Sequence changes in a minibinder designed against a UPF0029 domain-containing protein from Rhabditida

Target sequence: MLENVGSPIIYTLVTMVKNFLEVKLVLERLLENPKIARATHNIYAYRIIQSKDGRITRLQNCFDDGETGASSKMLQLLEKMRADNVLVIVSRWYGGIHLGPDRFRHITNLTYDILSKLEA

Starting binder sequence: MKKKEEEVANISEELVDVFESAFKIALKKYKKSGGEDGDFSFKLGGYTVFVLFRNNTLAILPMPADKLAKKLQ

Predicted starting complex, target first:
């Protein structure tokens, strides 16, 4: 009935994370899923801010997984929104078709929209 | 020390399980709608899960329900 033809081509997960250990474990566990592991690209970006004893530690990074430039745009979005303690993971399935600039914009806009659910 | 790592691992496992289940629920609703844009939310485990459909893209945000058992945090 519903085959891959009718399925979304891009899946975006946004989740709250408190520290890098959570980022690592979420990514490791998620990639145990064969469908996600077989995605053409699994890109991610995260921002973590921790405060301990009055010290603020900031950790942020991104990973393109062969989708050049996509994760850095995602990280830029997180910075502009001041979205702290979040991990964004984008999984994409395409057989050799590369995203054009408009698709990066769509992913970024969607991420902005769902992150806006966190704001009051 | 090992207990804290196990606790974080258990939380991360629960979160990914919630994501995988929410993904199936969201995909089913997406297909029933004929792929129309939209958004919805539902409760699953200790989370309120927000889902957005936009332009053949699915976004999912599991938010811990304990932060706002009746409201978002």
């Amino acid at each position: 009935m519903l085959e891959n033809v009718g399925s979304p081509i891009i899946y975006t997960l946004v989740t709250m994370v408190k520290n890098f250990l959570e980022v690592k474990l979420v990514l490791e566990r998620l990639l145990e899923n064969p469908k996600i592991a077989r995605a053409t690209h699994n890109i991610y970006a995260y921002r973590i801010i921790q405060s301990k004893d009055g010290r603020i530690t900031r950790l942020q990074n991104c990973f393109d997984d062969g989708e050049t430039g996509a994760s850095s745009k995602m990280l830029q979005l997180l910075e502009k929104m001041r979205a702290d303690n979040v991990l964004v993971i984008v999984s994409r399935w395409y057989g050799g078709i590369h995203l054009g600039p408009d698709r990066f914009r769509h992913i970024t806009n969607l991420t902005y929209d769902i992150l806006s659910k966190l704001e009051a | 020390m090992k207990k804290k790592e196990e606790e974080v691992a258990n939380i991360s496992e629960e979160l990914v399980d919630v994501f995988e289940s929410a993904f199936k629920i969201a995909l089913k609703k997406y297909k029933k709608s004929g792929g129309e844009d939209g958004d919805f939310s539902f409760k699953l485990g200790g989370y309120t899960v927000f889902v957005l459909f936009r332009n053949n893209t699915l976004a999912i945000l599991p938010m811990p329900a304990d932060k706002l058992a009746k409201k978002l945090q």

Nothing was measured in a laboratory: both the structures and the effect of every change are computed predictions.

Step 1. Changing the binder's E to Y at position 20, L to K at 27 and N to V at 56 left predicted binding about level. In the first helix, Y20 traded a salt bridge with target R29 for contact with L30 and I36, while K27 lay near the like-charged target K35. Loop residue V56 packed against target I9, I97 and L99. Added hydrophobic contact may have offset poorer electrostatics. The starting design was kept.

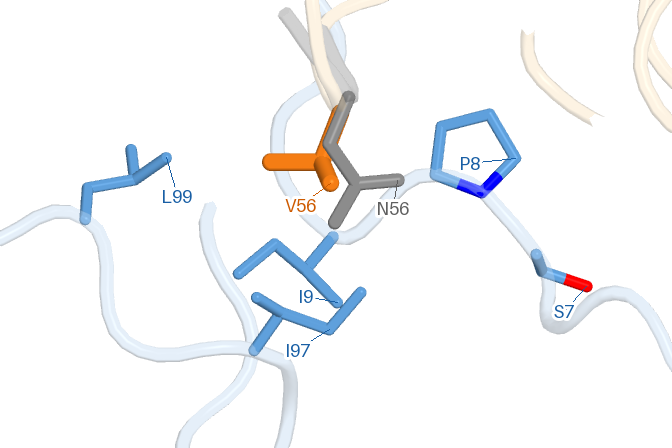
N to V at position 56 near target I9, I97 and L99, with the old side chain gray, the new one orange and target residues blue. In every panel, a dashed line is a polar contact in that particular model; the text goes by what most predictions agree on, which may be fewer bonds.

Step 2. D to E at position 17 gave neither a better nor a poorer predicted binder and was not kept. The longer side chain only grazed target R29, with which D17 had formed a salt bridge, suggesting that this pairing was dispensable.

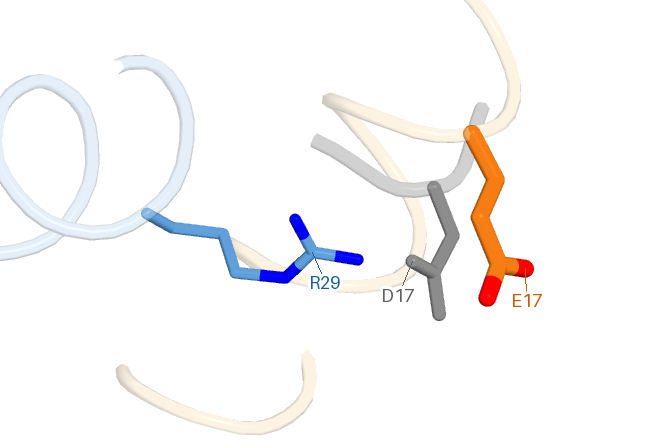
D to E at position 17, beside target R29.

Step 3. E to D at position 20 with L to F at 61 made no real difference to predicted binding, and both were dropped. The shorter D20 lost the salt bridge to target R29 and the hydrogen bond to N33. In the third strand, F61 retained target V14, I114 and L118, left K117 and reached T15 and M16, so this hydrophobic site appeared to have room for a ring.

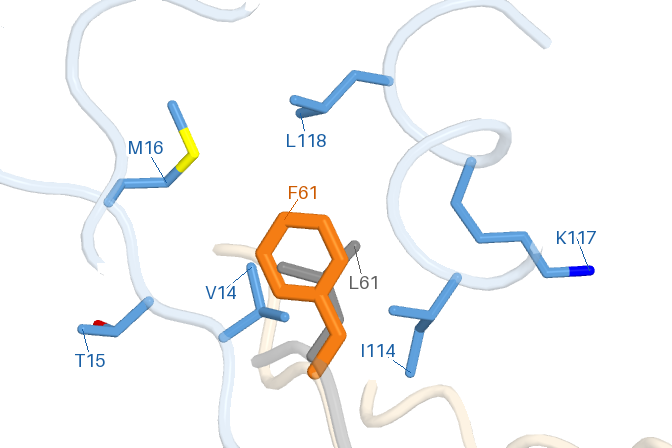
L to F at position 61, among target V14, T15, M16, I114, K117 and L118.

Step 4. With M to I at position 63, predicted binding was essentially unchanged, and the starting design remained the best so far. Both side chains rested on target L118, which apparently accepted a branched hydrophobic partner as readily as a linear one.

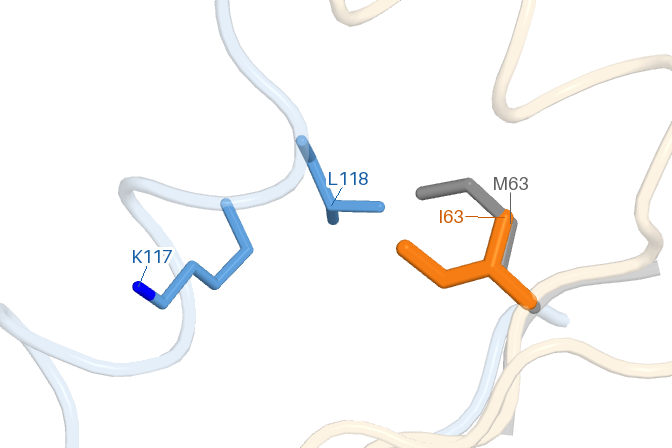
M to I at position 63, near target K117 and L118.

Step 5. A to N at position 9, L to E at 58 and A to E at 59 produced a poorer predicted binder, which was discarded. The variant could not be placed reliably on the target. Previously, binder A9 had only brushed target L25, whereas L58 had packed on P8 and Y11 and formed backbone hydrogen bonds with I10 and T12, and A59 had faced L110 and I114. Burying carboxylates against these largely nonpolar surfaces was probably costly.

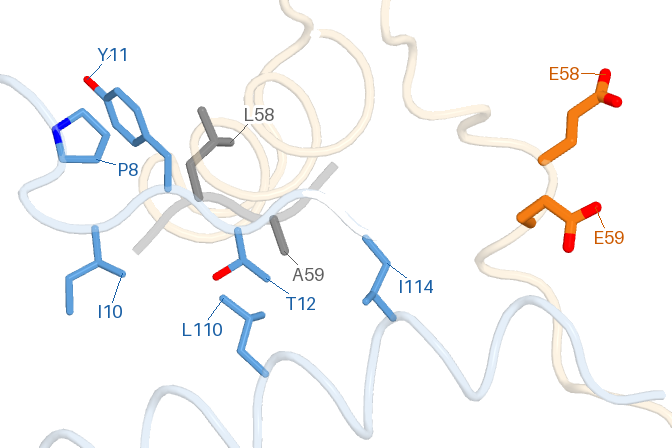
L to E at position 58 and A to E at 59, overlaid on the earlier pose with target P8, I10, Y11, T12, L110 and I114.

Step 6. N to G at position 56 left the design about as good a predicted binder as before and was not adopted. The loop lost its backbone hydrogen bond to target I9, and binder T57 left target L110, with little apparent consequence.

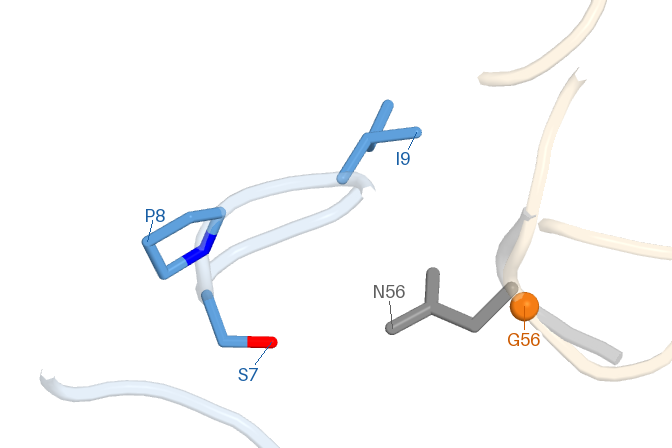
N to G at position 56, near target S7, P8 and I9.

Step 7. A poorer predicted binder resulted from L to F at position 15, D to N at 17 and L to Q at 61, so none was retained. F15 still packed on target T15, but neutral N17 lost the salt bridge to R29, and Q61 set a polar amide against target V14, I114 and L118. Since step 2 had tolerated loss of that bridge, the glutamine was a plausible cause, although it was not tested alone.

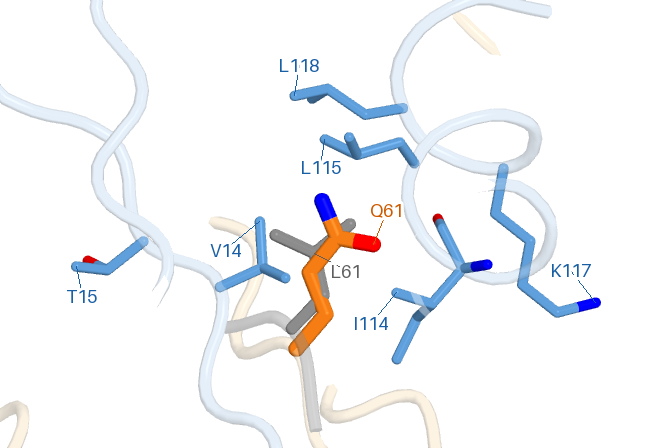
L to Q at position 61, among target V14, I114, K117 and L118.

Step 8. Q to F at position 73 had no appreciable effect on predicted binding and was set aside. This C-terminal residue made no lasting contact with the target in either form.

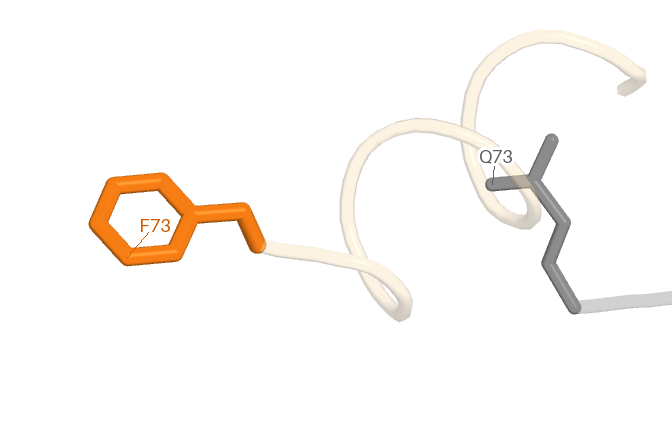
Q to F at position 73, with the old binder overlaid on the new pose and no target residue close enough to draw.

Step 9. The variant with L to D at position 58 and A to E at 59 was a poorer predicted binder and was rejected. As in step 5, no reliable binding arrangement emerged, this time with binder position 9 untouched. Two acids in the strand were therefore enough, presumably because they could not replace the nonpolar contacts with target P8, Y11, L110 and I114. Their separate effects remained unknown.

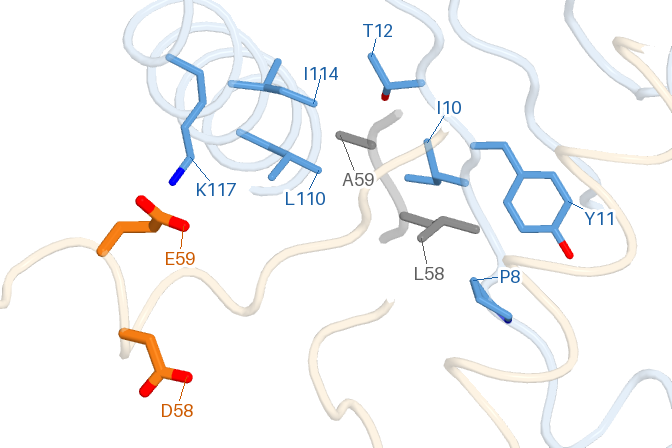
L to D at position 58 and A to E at 59, overlaid on the earlier pose with target P8, Y11, L110 and I114.

Step 10. N to S at position 56 yielded a comparable predicted binder, and the starting design stood. Serine preserved the backbone hydrogen bond to target I9. Together with steps 1 and 6, this suggested that the side chain at this loop position mattered little.

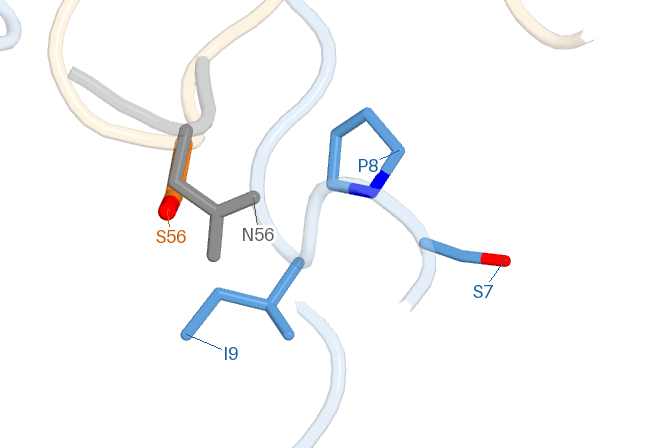
N to S at position 56, near target S7, P8 and I9.

Step 11. F to M at position 23 made a better predicted binder, which became the best design so far. In the first helix, F23 had packed on target Y11 and K35; M23 kept Y11 and exchanged the lysine for hydrophobic I36. The flexible chain may have fitted this site better than a rigid ring. Elsewhere, binder S12 reached target V26, and binder R54 and T57 gained hydrogen bonds with target H106.

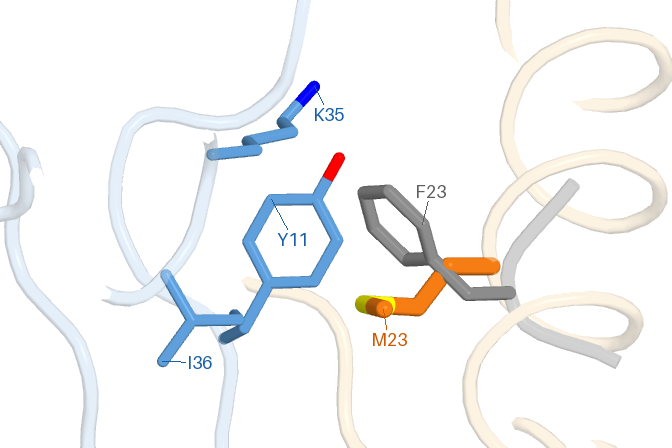
F to M at position 23, with target Y11, K35 and I36.

Step 12. L to I at position 58 and K to D at 67 together gave a better predicted binder, and both were carried forward. I58 kept the backbone hydrogen bonds to target I10 and T12 and the contact with Y11, but packed on I9 instead of P8. Binder L27 also moved onto I9, and M23 gained target L13 and a backbone hydrogen bond to Y11. In the second helix, D67 lost the lysine's contact with target M16. Isoleucine favors strands and may have tightened the fit, but neither change was isolated.

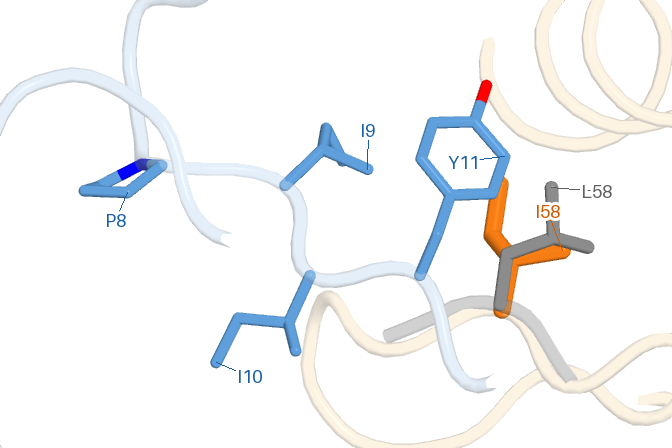
L to I at position 58, with target P8, I9, I10 and Y11.

Step 13. Predicted binding held about steady with F to M at position 19, and the step 12 design stayed in place. The phenylalanine had packed on target L13 and T15, and the methionine touched only T15. An aromatic ring thus seemed unnecessary at this helical position.

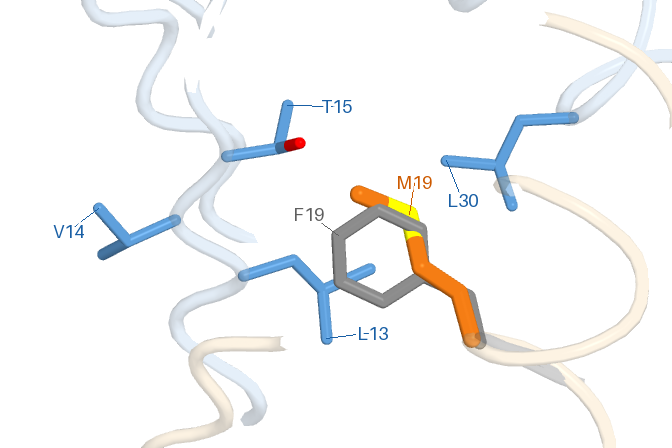
F to M at position 19, near target L13, V14, T15 and L30.

Step 14. V to Y at position 8 gave an equivalent predicted binder and was not taken up. Near the start of the first helix, tyrosine kept target L21 and E22, lost L25 and formed a hydrogen bond with N19. Binder R54 also lost a salt bridge to target D113. The gain and losses may have balanced.

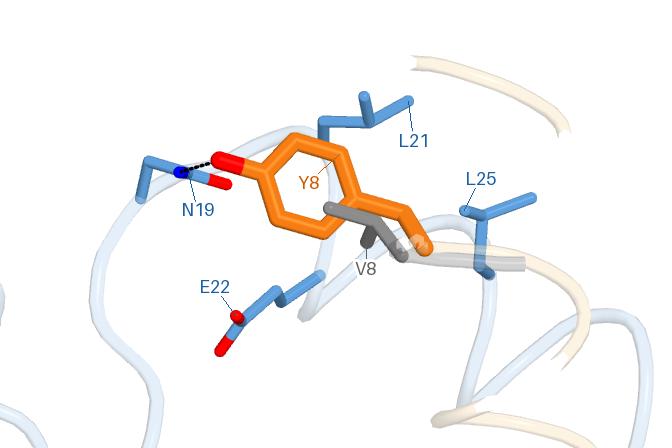
V to Y at position 8, with target N19, L21, E22 and L25.

Step 15. A to L at position 59 led to a poorer predicted binder, and alanine was retained. Leucine added target T12, V14 and T111 to the existing contacts with L110 and I114, but binder L52 lost target D113 and I114, and binder F50 shifted from K117 to L118. The larger side chain probably wedged the binder's sheet away from the target helix.

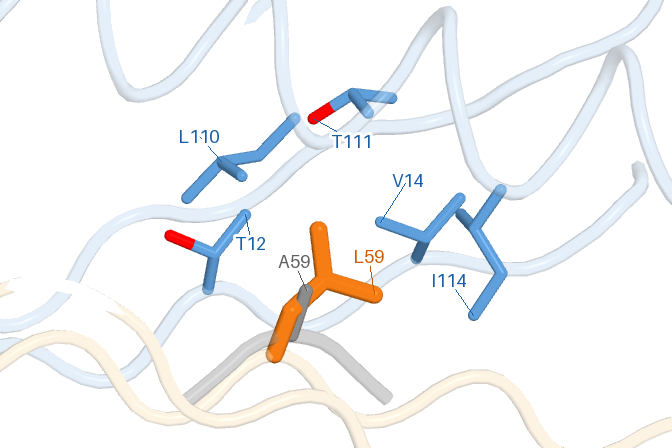
A to L at position 59, among target T12, V14, L110, T111 and I114.

Step 16. M to V at position 23 made a far poorer predicted binder and was discarded. Valine still touched target Y11 but lost L13, I36 and the backbone hydrogen bond to Y11. Binder N56 also lost its backbone bond to target I10, and binder I60 left Y11. Short, branched and less suited to a helix, valine apparently could not fill a site that methionine, and less well phenylalanine, had occupied.

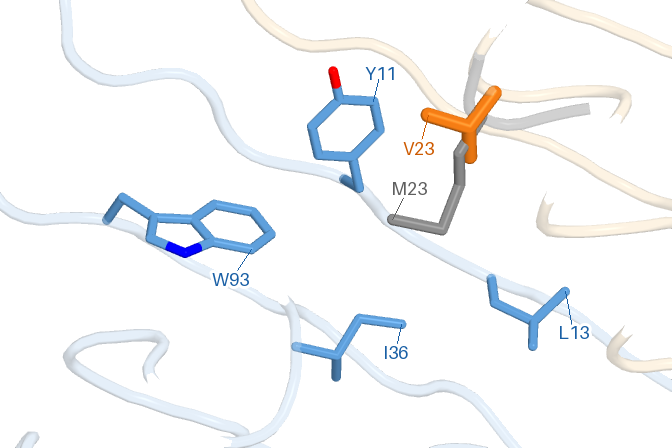
M to V at position 23, with target Y11, L13, I36 and W93.

Step 17. With T to L at position 57 and I to Q at 58, the design was a poorer predicted binder, and neither change was kept. L57 stayed on target I10 but exchanged L110 for H106 and I107. Q58 maintained the backbone pairing yet lost target I9, as did binder L27 and Y30. Loss of this hydrophobic cluster would fit the results of steps 5 and 9, though position 57 may have contributed.

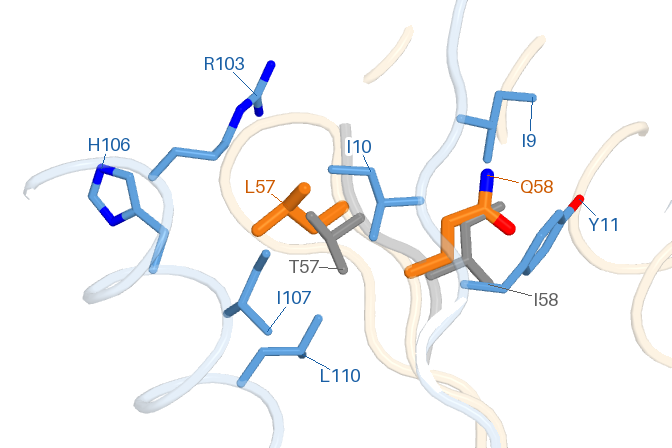
T to L at position 57 and I to Q at 58, with target I9, I10, Y11, H106, I107 and L110.

Step 18. Combining S to V at position 12, F to M at 19 and K to E at 70 produced a better predicted binder, the new best design so far. V12 packed on target V26 as well as L25, putting a nonpolar side chain against a nonpolar patch of helix. M19 touched target L13 and T15, as phenylalanine had, and position 70 made no persistent contact before or after. Because methionine alone had been neutral in step 13, valine seemed the likeliest contributor, but it was never tested separately.

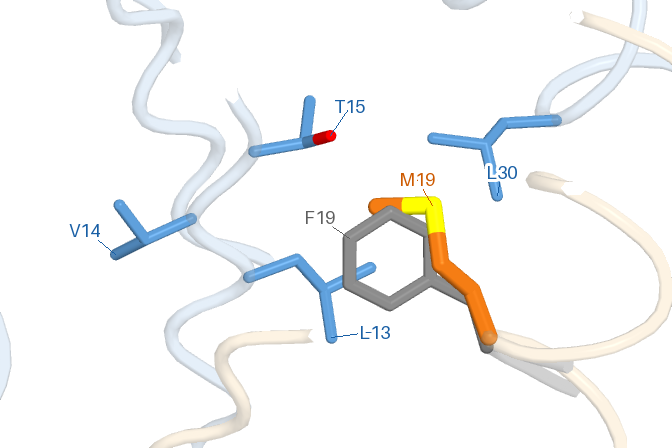
F to M at position 19, near target L13, V14, T15 and L30.

Step 19. E to D at position 13 gave a similar predicted binder and was not kept. The shorter acid no longer packed along target R29 but retained the salt bridge, so either length appeared adequate.

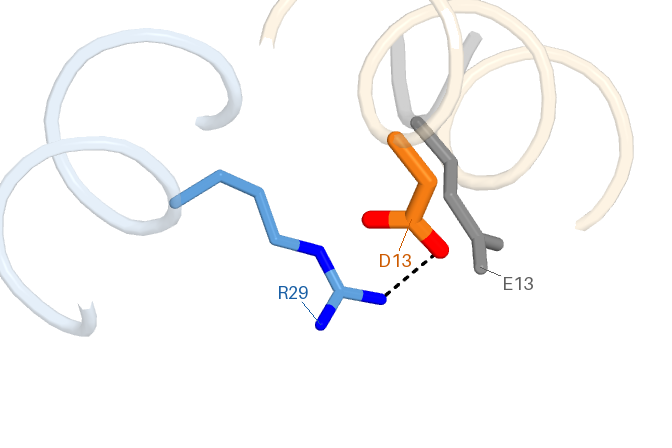
E to D at position 13, beside target R29.

The best design overall was that of step 18, a far better predicted binder than the start, with a confidently modelled interface. It carried V12, M19, M23, I58, D67 and E70.

Final binder sequence: MKKKEEEVANIVEELVDVMESAMKIALKKYKKSGGEDGDFSFKLGGYTVFVLFRNNTIAILPMPADDLAEKLQ

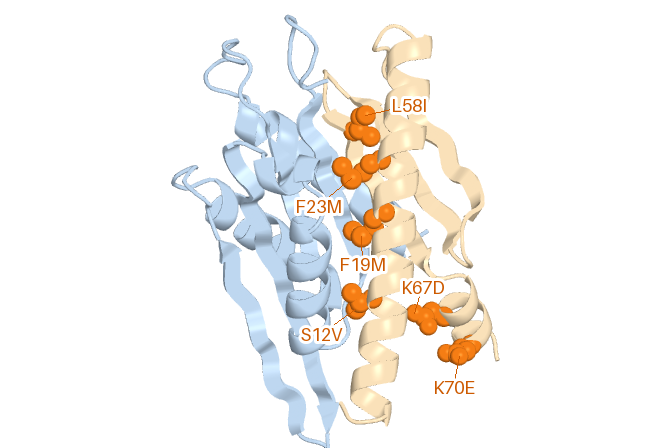
The final complex, with the target pale blue, the binder pale orange and side chains that differ from the start shown as orange spheres.

The predictions favored a binder whose third strand paired, through the backbone of positions 58 and 60, with target I10, T12 and V14, flanked by hydrophobic side chains. On one side, the favored arrangement had isoleucine at binder position 58 against target I9 and Y11, and a long, flexible methionine at 23 reaching Y11, L13 and I36. Along the same binder helix, F or M suited position 19, valines at 12 and 16 covered target L25, V26 and L30, and an acid at 13 paired with R29. On the other side, the predictions favored a small alanine at binder position 59, leaving L52 able to pack on target L110 and I114, with L or F at 61 against V14, I114 and L118.

Binder positions 8, 56, 63 and 73 tolerated the replacements tried, and salt bridges from 17 and 20 seemed optional. The predictions argued against a short, branched residue at 23, added bulk at 59 and paired acids at 58 and 59, and less certainly against glutamine at 58 or 61.